The starting design is a 125-residue nanobody, modelled against a patch of loops on a bacterial phosphoesterase.

Target sequence: MRIGIISDTHGLLRPEAVERLAGVQHIIHAGDIGRPDVISELRRIAPVTAVRGNIDRDEWAAGYPQTELVKLGDRFFYVLHNIAELDLDPVAAGIDVVVSGHSHQPKIETVDGVVYLNPGSAGPRRFSLPIALATLDLGGKALRPCIVSLDSRSL

Starting nanobody: QVQLVESGGGSVQAGGSLRLSCAASGRDFSDRAFAWFRQAPGKERENVAVIEPYDGDTYYAESVKGRFTISRDNAKNTVYLQMNSLKPEDTAVYYCAAVRPYGEDYDLASEYDYWGQGTQVTVSS

Co-folded model of the target and the binder:
């Protein structure tokens, strides 16, 4: 099972993101969605788990939680927009992966058997910040996360 | 429906500091991203700093990182640019701009809906 992980779209779903998410079995959106059409388009690819970010304030966003726990394969994913707001111990809670966004900085870090994954921002360019998403492969005994660059303007 | 008025420009010696203000009138200040752009004589307008809505994250061009700080006061509907360690290369007209956040490239002036008239900053060596 391969999972797509995307964040901080800010109302823009890039064609490159759609291409790189082709064939995933589930998509996690870690917040700052920006516009409901982003989720509708992602749902044409795979089932979507999404949380609110700090810009998701309009009436359409009320249907998205601030945090979400989802089981994919044999793994538990905890999703929140801002990692600084994490208010539980993932190890004690049996969480395998913590997914966050907000910083726009792609990062993969394993601490005490828990994978902390920020896919970066797939939305508008902000100076030298990367434009990225992530994939995570559940098809073996080890989790295989990968940051996928969408930044075509860095040529 | 949104008007932006810059102030705080002027002349300063190299190494000096200036603080620019951008007073916004109209609705929905807290919901908007704001940016400072500058245009030196004979050059294209360039983005130097962006601040996102609400408790907004900030982003900077490499040429000003560490020297300039963008901030916002949502109670006063005002955006600031603190410019420290000024260099002659910082000489330009500085513009405040506002956008609704659905643009593809916050670096591009074409993504911004509303603009101030600009304020001159001159840094002498």
């Amino acid at each position: 099972m391969r999972i797509g992980i995307i964040s901080d779209t800010h109302g823009l779903l890039r064609p490159e993101a759609v291409e790189r998410l082709a064939g995933v079995q589930h998509i996690i959106h870690a917040g700052d969605i920006g516009r409901p059409d982003v989720i509708s388009e992602l749902r044409r690819i795979a089932p979507v788990t999404a949380v609110r970010g700090n810009i998701d304030r309009d009436e359409w966003a009320a249907g998205y939680p601030q945090t979400e726990l989802v089981k994919l394969g044999d793994r538990f994913f905890y999703v929140l927009h801002n990692i600084a707001e994490l208010d539980l111990d993932p190890v004690a809670a049996g969480i395998d992966v913590v997914v966050s966004g907000h910083s726009h900085q792609p990062k993969i870090e394993t601490v005490d058997g828990v994978v902390y994954l920020n896919p970066g921002s797939a939305g508008p360019r902000r100076f030298s910040l990367p434009i990225a998403l992530a994939t995570l492969d559940l098809g073996g005994k080890a989790l295989r996360p990968c940051i996928v660059s969408l930044d075509s303007r860095s040529l | 429906q949104v008007q932006l008025v810059e102030s705080g420009g002027g002349s300063v010696q190299a190494g000096g500091s200036l603080r620019l203000s951008c007073a916004a009138s109209g609705r929905d200040f807290s919901d908007r991203a704001f940016a400072w752009f500058r245009q030196a004589p004979g050059k294209e307008r360039e983005n130097v700093a962006v601040i996102e809505p609400y408790d907004g994250d900030t982003y900077y061009a490499e040429s000003v990182k560490g020297r300039f700080t963008i901030s916002r006061d949502n109670a006063k509907n005002t955006v600031y640019l603190q410019m420290n360690s000024l260099k002659p290369e910082d000489t330009a007209v500085y513009y405040c701009a506002a956008v609704r956040p659905y643009g593809e490239d916050y670096d591009l002036a074409s993504e911004y809906d509303y603009w101030g008239q600009g304020t001159q900053v001159t840094v002498s060596s």

The binder's CDR3 runs alongside target residues P124 to F127, with E104 and Y106 making backbone-to-backbone hydrogen bonds to target R125. Binder residues N47, V50, Y59 and A61 gather around target F127, while E52 in CDR2 forms a salt bridge with target R126.

Numbering is sequential along each chain, and residues belong to the binder unless marked as the target's. All structures and outcomes here are computed predictions, so real binding may differ.

## Step 1: Y102→H and D107→N

In CDR3, Y102 lies against target G11, G34 and R35 and hydrogen-bonds to the target's G34 backbone. D107 touches target F127 and hydrogen-bonds to its backbone. Basically, mutating the pair pushes predicted binding upward, and both mutations carry forward.

H102 touches only target R35, while N107 keeps the aspartate's contacts. A neutral amide may suit that backbone better than a charge, though this step cannot separate the two mutations.

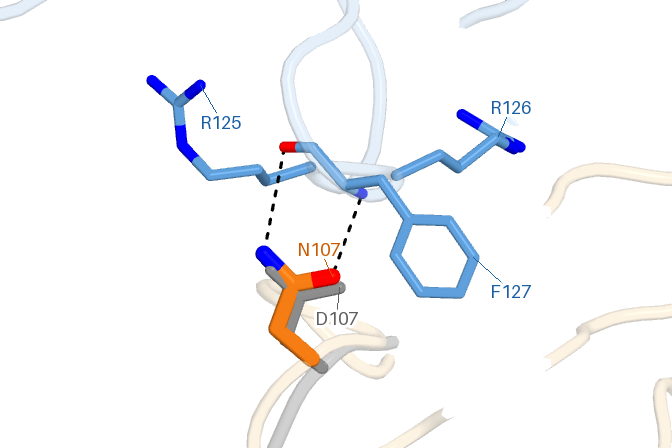
D107→N beside target R125, R126 and F127, with the old side chain gray, the new one orange and target residues blue. Only one of the repeated predictions is pictured each time, with dashes for its possible hydrogen bonds; the text goes by what most predictions agree on, which may be fewer bonds.

## Step 2: P53→L and Y54→I

Both original CDR2 residues rest on target I55, and Y54 also reaches target R57. The variant is predicted to be affinity-enhancing and becomes the best design so far.

L53 makes no lasting contact, and I54 stays on target I55. D55 now touches that residue too, although it sits near the like-charged target D32, and Y59 gains a hydrogen bond to target R126. The benefit may come from the whole loop settling differently.

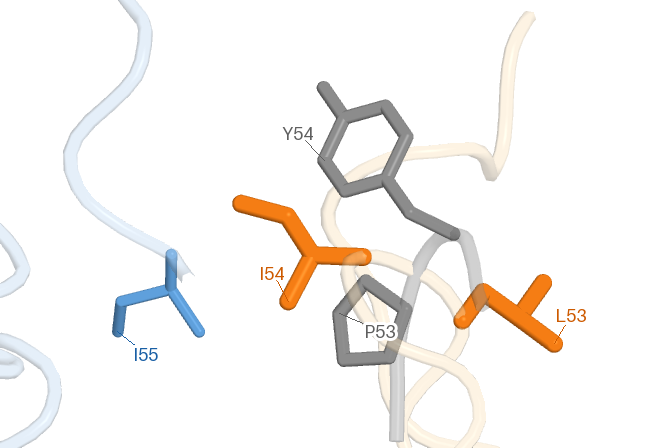
Y54→I and P53→L near target I55, with the old binder laid onto the new pose.

## Step 3: D55→R and Y59→D

D55 sits by target D32 and I55, while Y59 spans target R126, F127 and L129. Computed for this pair: much weaker binding to the target. Neither mutation is kept.

The model cannot place the binder reliably. Arginine might seem a good answer to a nearby acid, but losing Y59's broad aromatic surface could outweigh that, or the arginine itself may fit poorly.

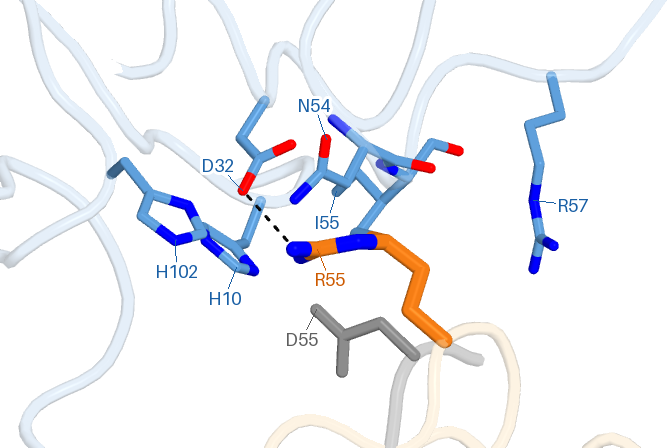
D55→R among target H10, D32, I55 and R57.

## Step 4: N107→L

N107 leans on target F127 and hydrogen-bonds to its backbone. Swapping in leucine is expected to leave the nanobody a far weaker binder, so asparagine stays.

No dependable pose emerges. Leucine is similar in size, but its side chain cannot hydrogen-bond, which suggests that the polar link matters here.

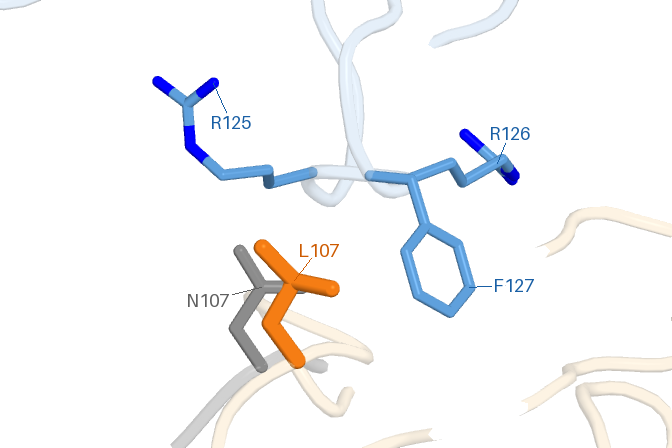
N107→L next to target R125, R126 and F127.

## Step 5: H102→Y

In the best design so far, H102 touches and hydrogen-bonds to target R35. Restoring the original tyrosine pushes predicted binding upward, and the mutation is kept.

Y102 contacts both target G11 and R35, so the larger ring probably fills this spot better. In hindsight, D107→N is the likelier source of the gain in step 1.

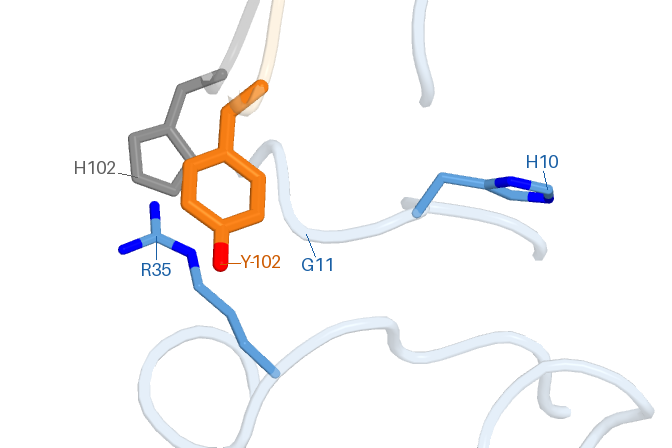
H102→Y beside target H10, G11 and R35.

## Step 6: I54→F

I54 rests on target I55, and at this stage its backbone hydrogen-bonds to target R57. The phenylalanine variant is predicted to be strongly affinity-lowering and is dropped.

F54 touches target I55 and R57 but loses the hydrogen bond. D55 moves away from target D32 and forms a salt bridge with target R57, which looks favorable, so the contacts do not readily explain the loss. An aromatic ring may be too bulky for the loop's preferred fit.

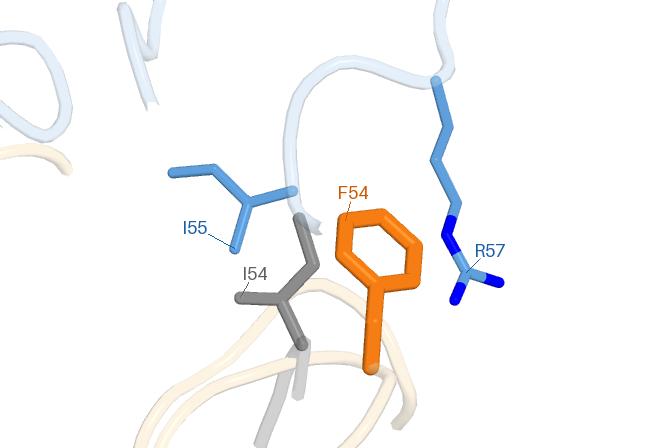
I54→F with target I55 and R57.

## Step 7: V50→F and Y102→N

V50 in CDR2 sits against target F127, and Y102 against target G11 and R35. Computed for these mutations: weaker binding, so both are set aside.

F50 reaches target R126 as well as F127, but N102 only grazes target R35. Lost packing at 102 is a plausible cause, and so is crowding at 50.

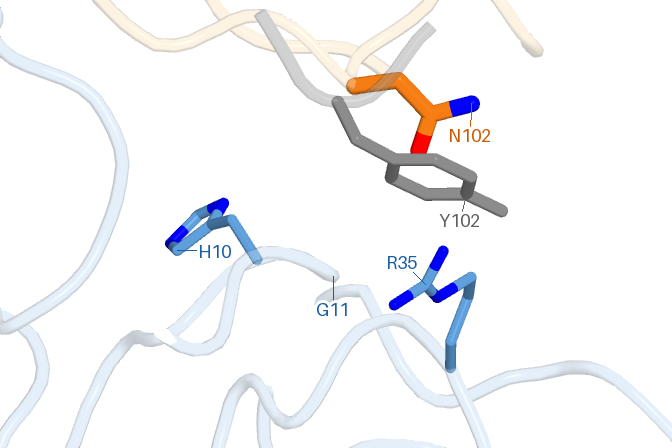
Y102→N near target H10, G11 and R35.

## Step 8: G103→A and E104→P

In CDR3, G103 brushes target L12 and P124. E104 lies on target L12 and uses its backbone to hydrogen-bond to target R14 and R125. Swapping in alanine and proline is expected to make a stronger binder, and this becomes the best design so far.

The contacts stay the same. Alanine and proline both restrict backbone motion, so they may hold the loop in its binding shape, though neither is tested alone.

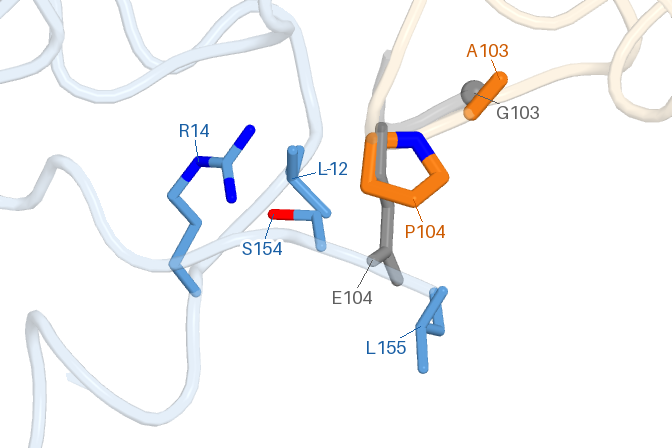
E104→P and G103→A with target L12, R14, S154 and L155.

## Step 9: P104→T

P104 rests on target L12, with backbone hydrogen bonds to target R14 and R125. Basically, threonine pushes modelled binding downward, and proline stays.

T104 preserves those contacts. Elsewhere, E52 gains a hydrogen bond to target H10 and Y102 slips off target G11. This fits the idea that proline helps by shaping the loop.

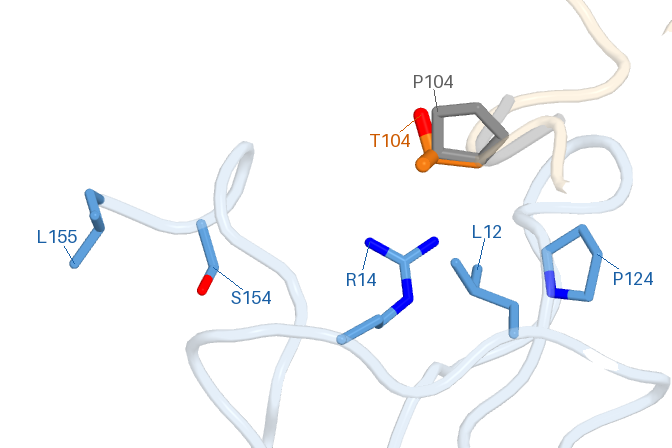
P104→T beside target L12, R14 and P124.

## Step 10: E52→D and Y102→G

E52 forms the salt bridge with target R126, and Y102 covers target G11 and R35. The variant is predicted to be sharply affinity-lowering and is discarded.

D52 keeps the bridge and adds a hydrogen bond to target H10, whereas G102 hardly reaches target L12. Removing the ring is the more obvious suspect, although the shorter acid may contribute.

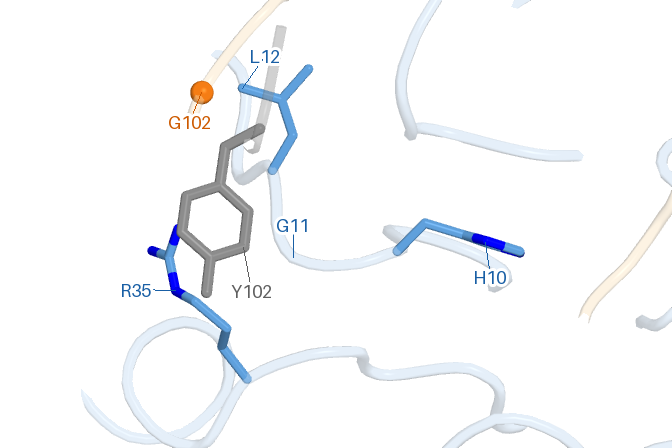
Y102→G among target H10, G11, L12 and R35.

## Step 11: I54→V and D55→G

I54 and D55 both touch target I55, with the aspartate close to target D32. Computed for the smaller pair: weaker binding. The best design so far stands.

V54 contacts target R57 instead, and G55 has no stable partner. Relieving the charge repulsion apparently does not make up for both positions letting go of target I55.

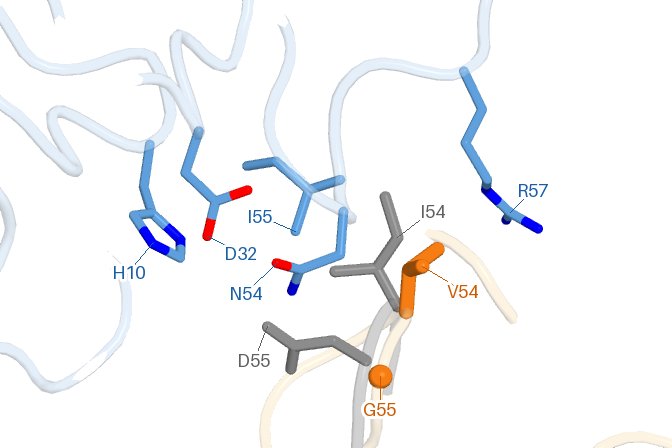
I54→V and D55→G near target D32, I55 and R57.

## Step 12: Y106→D

Y106 in CDR3 lies against target P124 and R126, and its backbone pairs with that of target R125. Swapping in aspartate is expected to leave a much weaker binder, so tyrosine stays.

D106 keeps the backbone bond and forms a salt bridge with target R126, but loses target P124. D105 also gains a salt bridge to target R125, and Y59 a hydrogen bond to target R126. The ring's packing seems worth more than these polar links, which must compete with water.

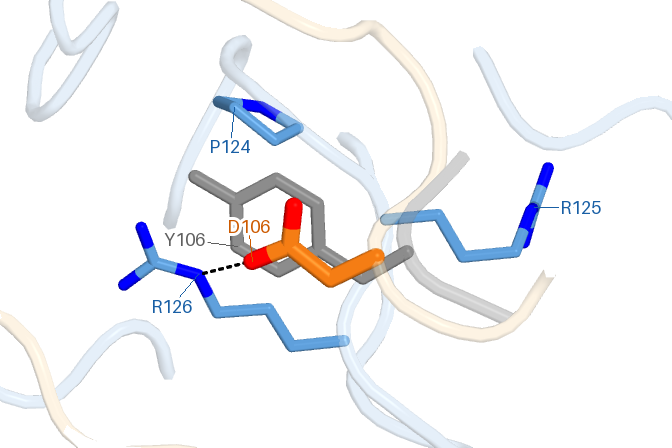
Y106→D alongside target P124, R125 and R126.

## Step 13: Y102→N and N107→T

Y102 contacts target G11 and R35, while N107 hydrogen-bonds to the backbone of target F127. Together, the mutations push predicted binding downward and are not kept.

N102 touches target G11 and L12 but misses target R35. T107 still meets target F127, without the hydrogen bond. Either loss could account for the decline.

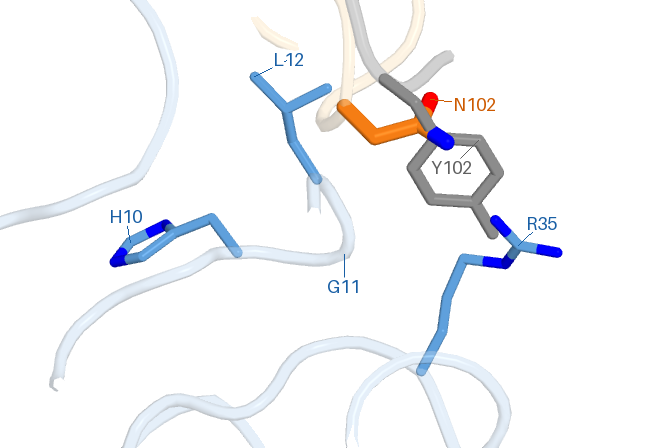
Y102→N with target H10, G11, L12 and R35.

## Step 14: P104→L and D105→Y

P104 sits on target L12 and bonds through its backbone to target R14 and R125. Its neighbor D105 also touches target R125. This variant is predicted to be strongly affinity-lowering and is dropped.

The binder's position is too uncertain to read contacts from. Removing proline while adding bulk may disturb the backbone pairing along CDR3.

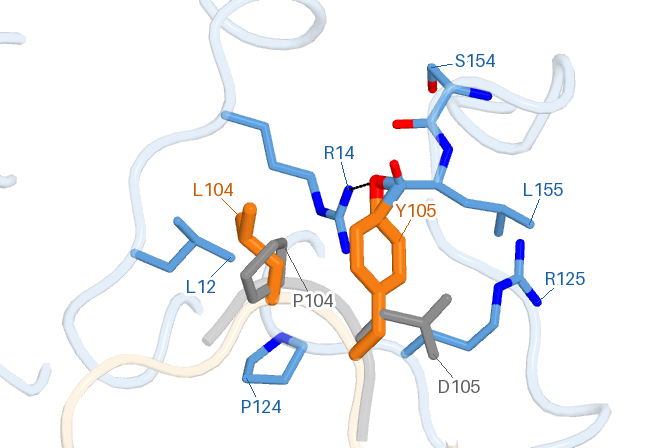
P104→L and D105→Y near target L12, R14, P124 and R125.

## Step 15: Y106→I and N107→R

Y106 lies across target P124 and R126, and N107 holds the backbone of target F127. Computed for this pair: far weaker binding, so neither carries forward.

Again the model finds no convincing placement. Isoleucine lacks the flat ring and arginine is much longer than asparagine, so both may fit poorly at positions that were sensitive in steps 4 and 12.

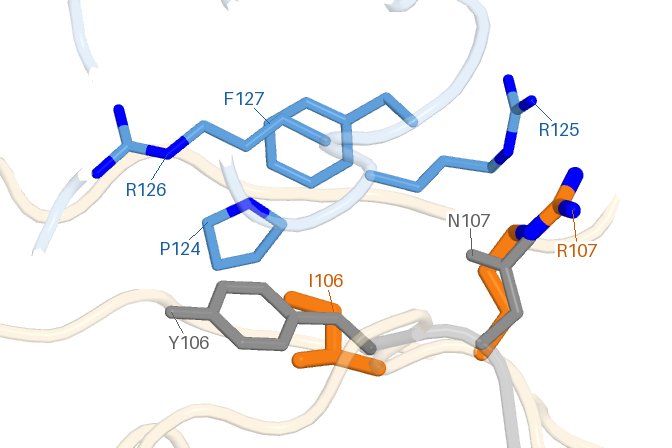
N107→R and Y106→I beside target P124, R125, R126 and F127.

## Step 16: Y102→T and P104→F

Y102 rests against target G11 and R35, and P104 against target L12. Swapping in threonine and phenylalanine is expected to leave a weaker binder, and both are set aside.

T102 retains only target R35. F104 keeps the backbone bonds and spreads over target L12, R14 and P15. That extra surface apparently cannot offset giving up the tyrosine and proline together.

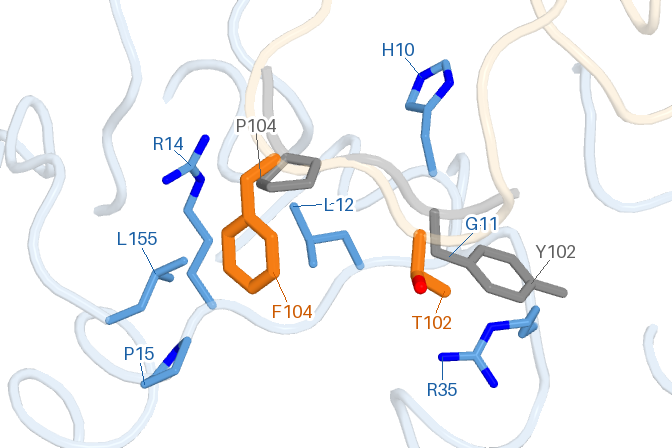
P104→F and Y102→T among target G11, L12, R14, P15 and R35.

## Step 17: D55→E and Y102→F

D55 touches target I55 near target D32, and Y102 meets target G11 and R35. Basically, these two conservative mutations push predicted binding steeply downward, and neither is kept.

F102 retains the tyrosine's contacts, while E55 switches to a salt bridge with target R57. Both 54 and 55 lose target I55, the binder's D57 approaches the like-charged target D32, and Y59 picks up target H104. A shifted CDR2 may be responsible, though the missing hydroxyl at 102 cannot be ruled out.

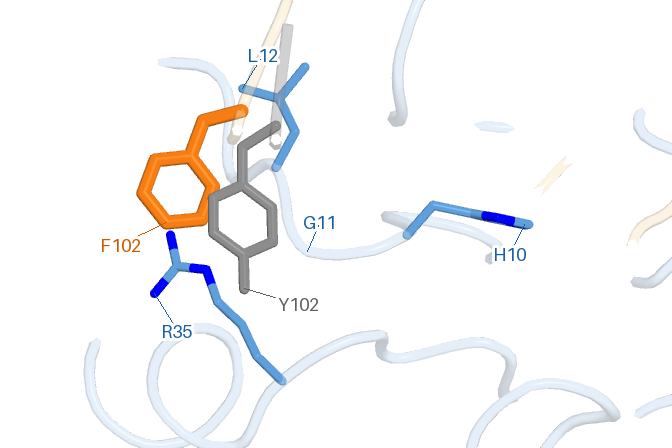
Y102→F beside target H10, G11, L12 and R35.

## The final design and what the target wants

The best design overall comes from step 8 and carries P53→L, Y54→I, G103→A, E104→P and D107→N. It is predicted to bind far better than the start, with a confidently modelled interface.

Final nanobody: QVQLVESGGGSVQAGGSLRLSCAASGRDFSDRAFAWFRQAPGKERENVAVIELIDGDTYYAESVKGRFTISRDNAKNTVYLQMNSLKPEDTAVYYCAAVRPYAPDYNLASEYDYWGQGTQVTVSS

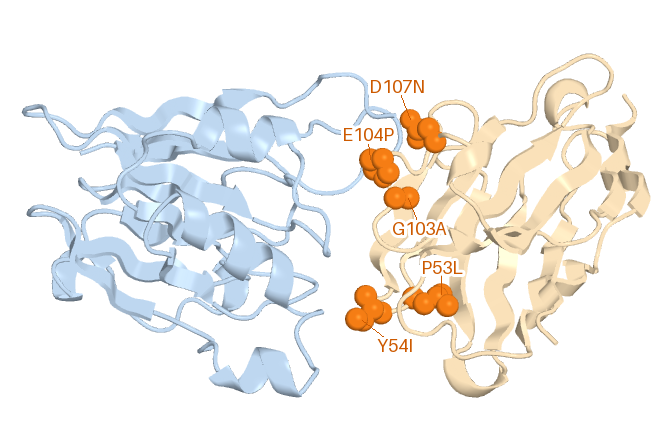
The final complex, with the target pale blue, the binder pale orange and side chains that differ from the start as orange spheres.

The predictions favor a binder that grips the target's loop from P124 to L129. N47, V50, Y59 and A61 surround target F127, and the acid at 52 pairs with target R126. CDR3 bonds to the backbone of target R125 and does best with an aromatic ring at 106 and a small hydrogen-bonding amide at 107.

Around that core, they favor tyrosine at 102 against target G11 and R35, and a rigid proline at 104 over target L12. In CDR2, they prefer an aliphatic isoleucine at 54 and a short aspartate at 55, both touching target I55.

The changes to avoid are an aromatic ring at 54, a purely hydrophobic side chain at 107, and small replacements for the interface tyrosines. The target's arginines invite extra salt bridges, but every variant that gains one is predicted to bind much worse. Preserving packing and backbone hydrogen bonds looks like the better bet.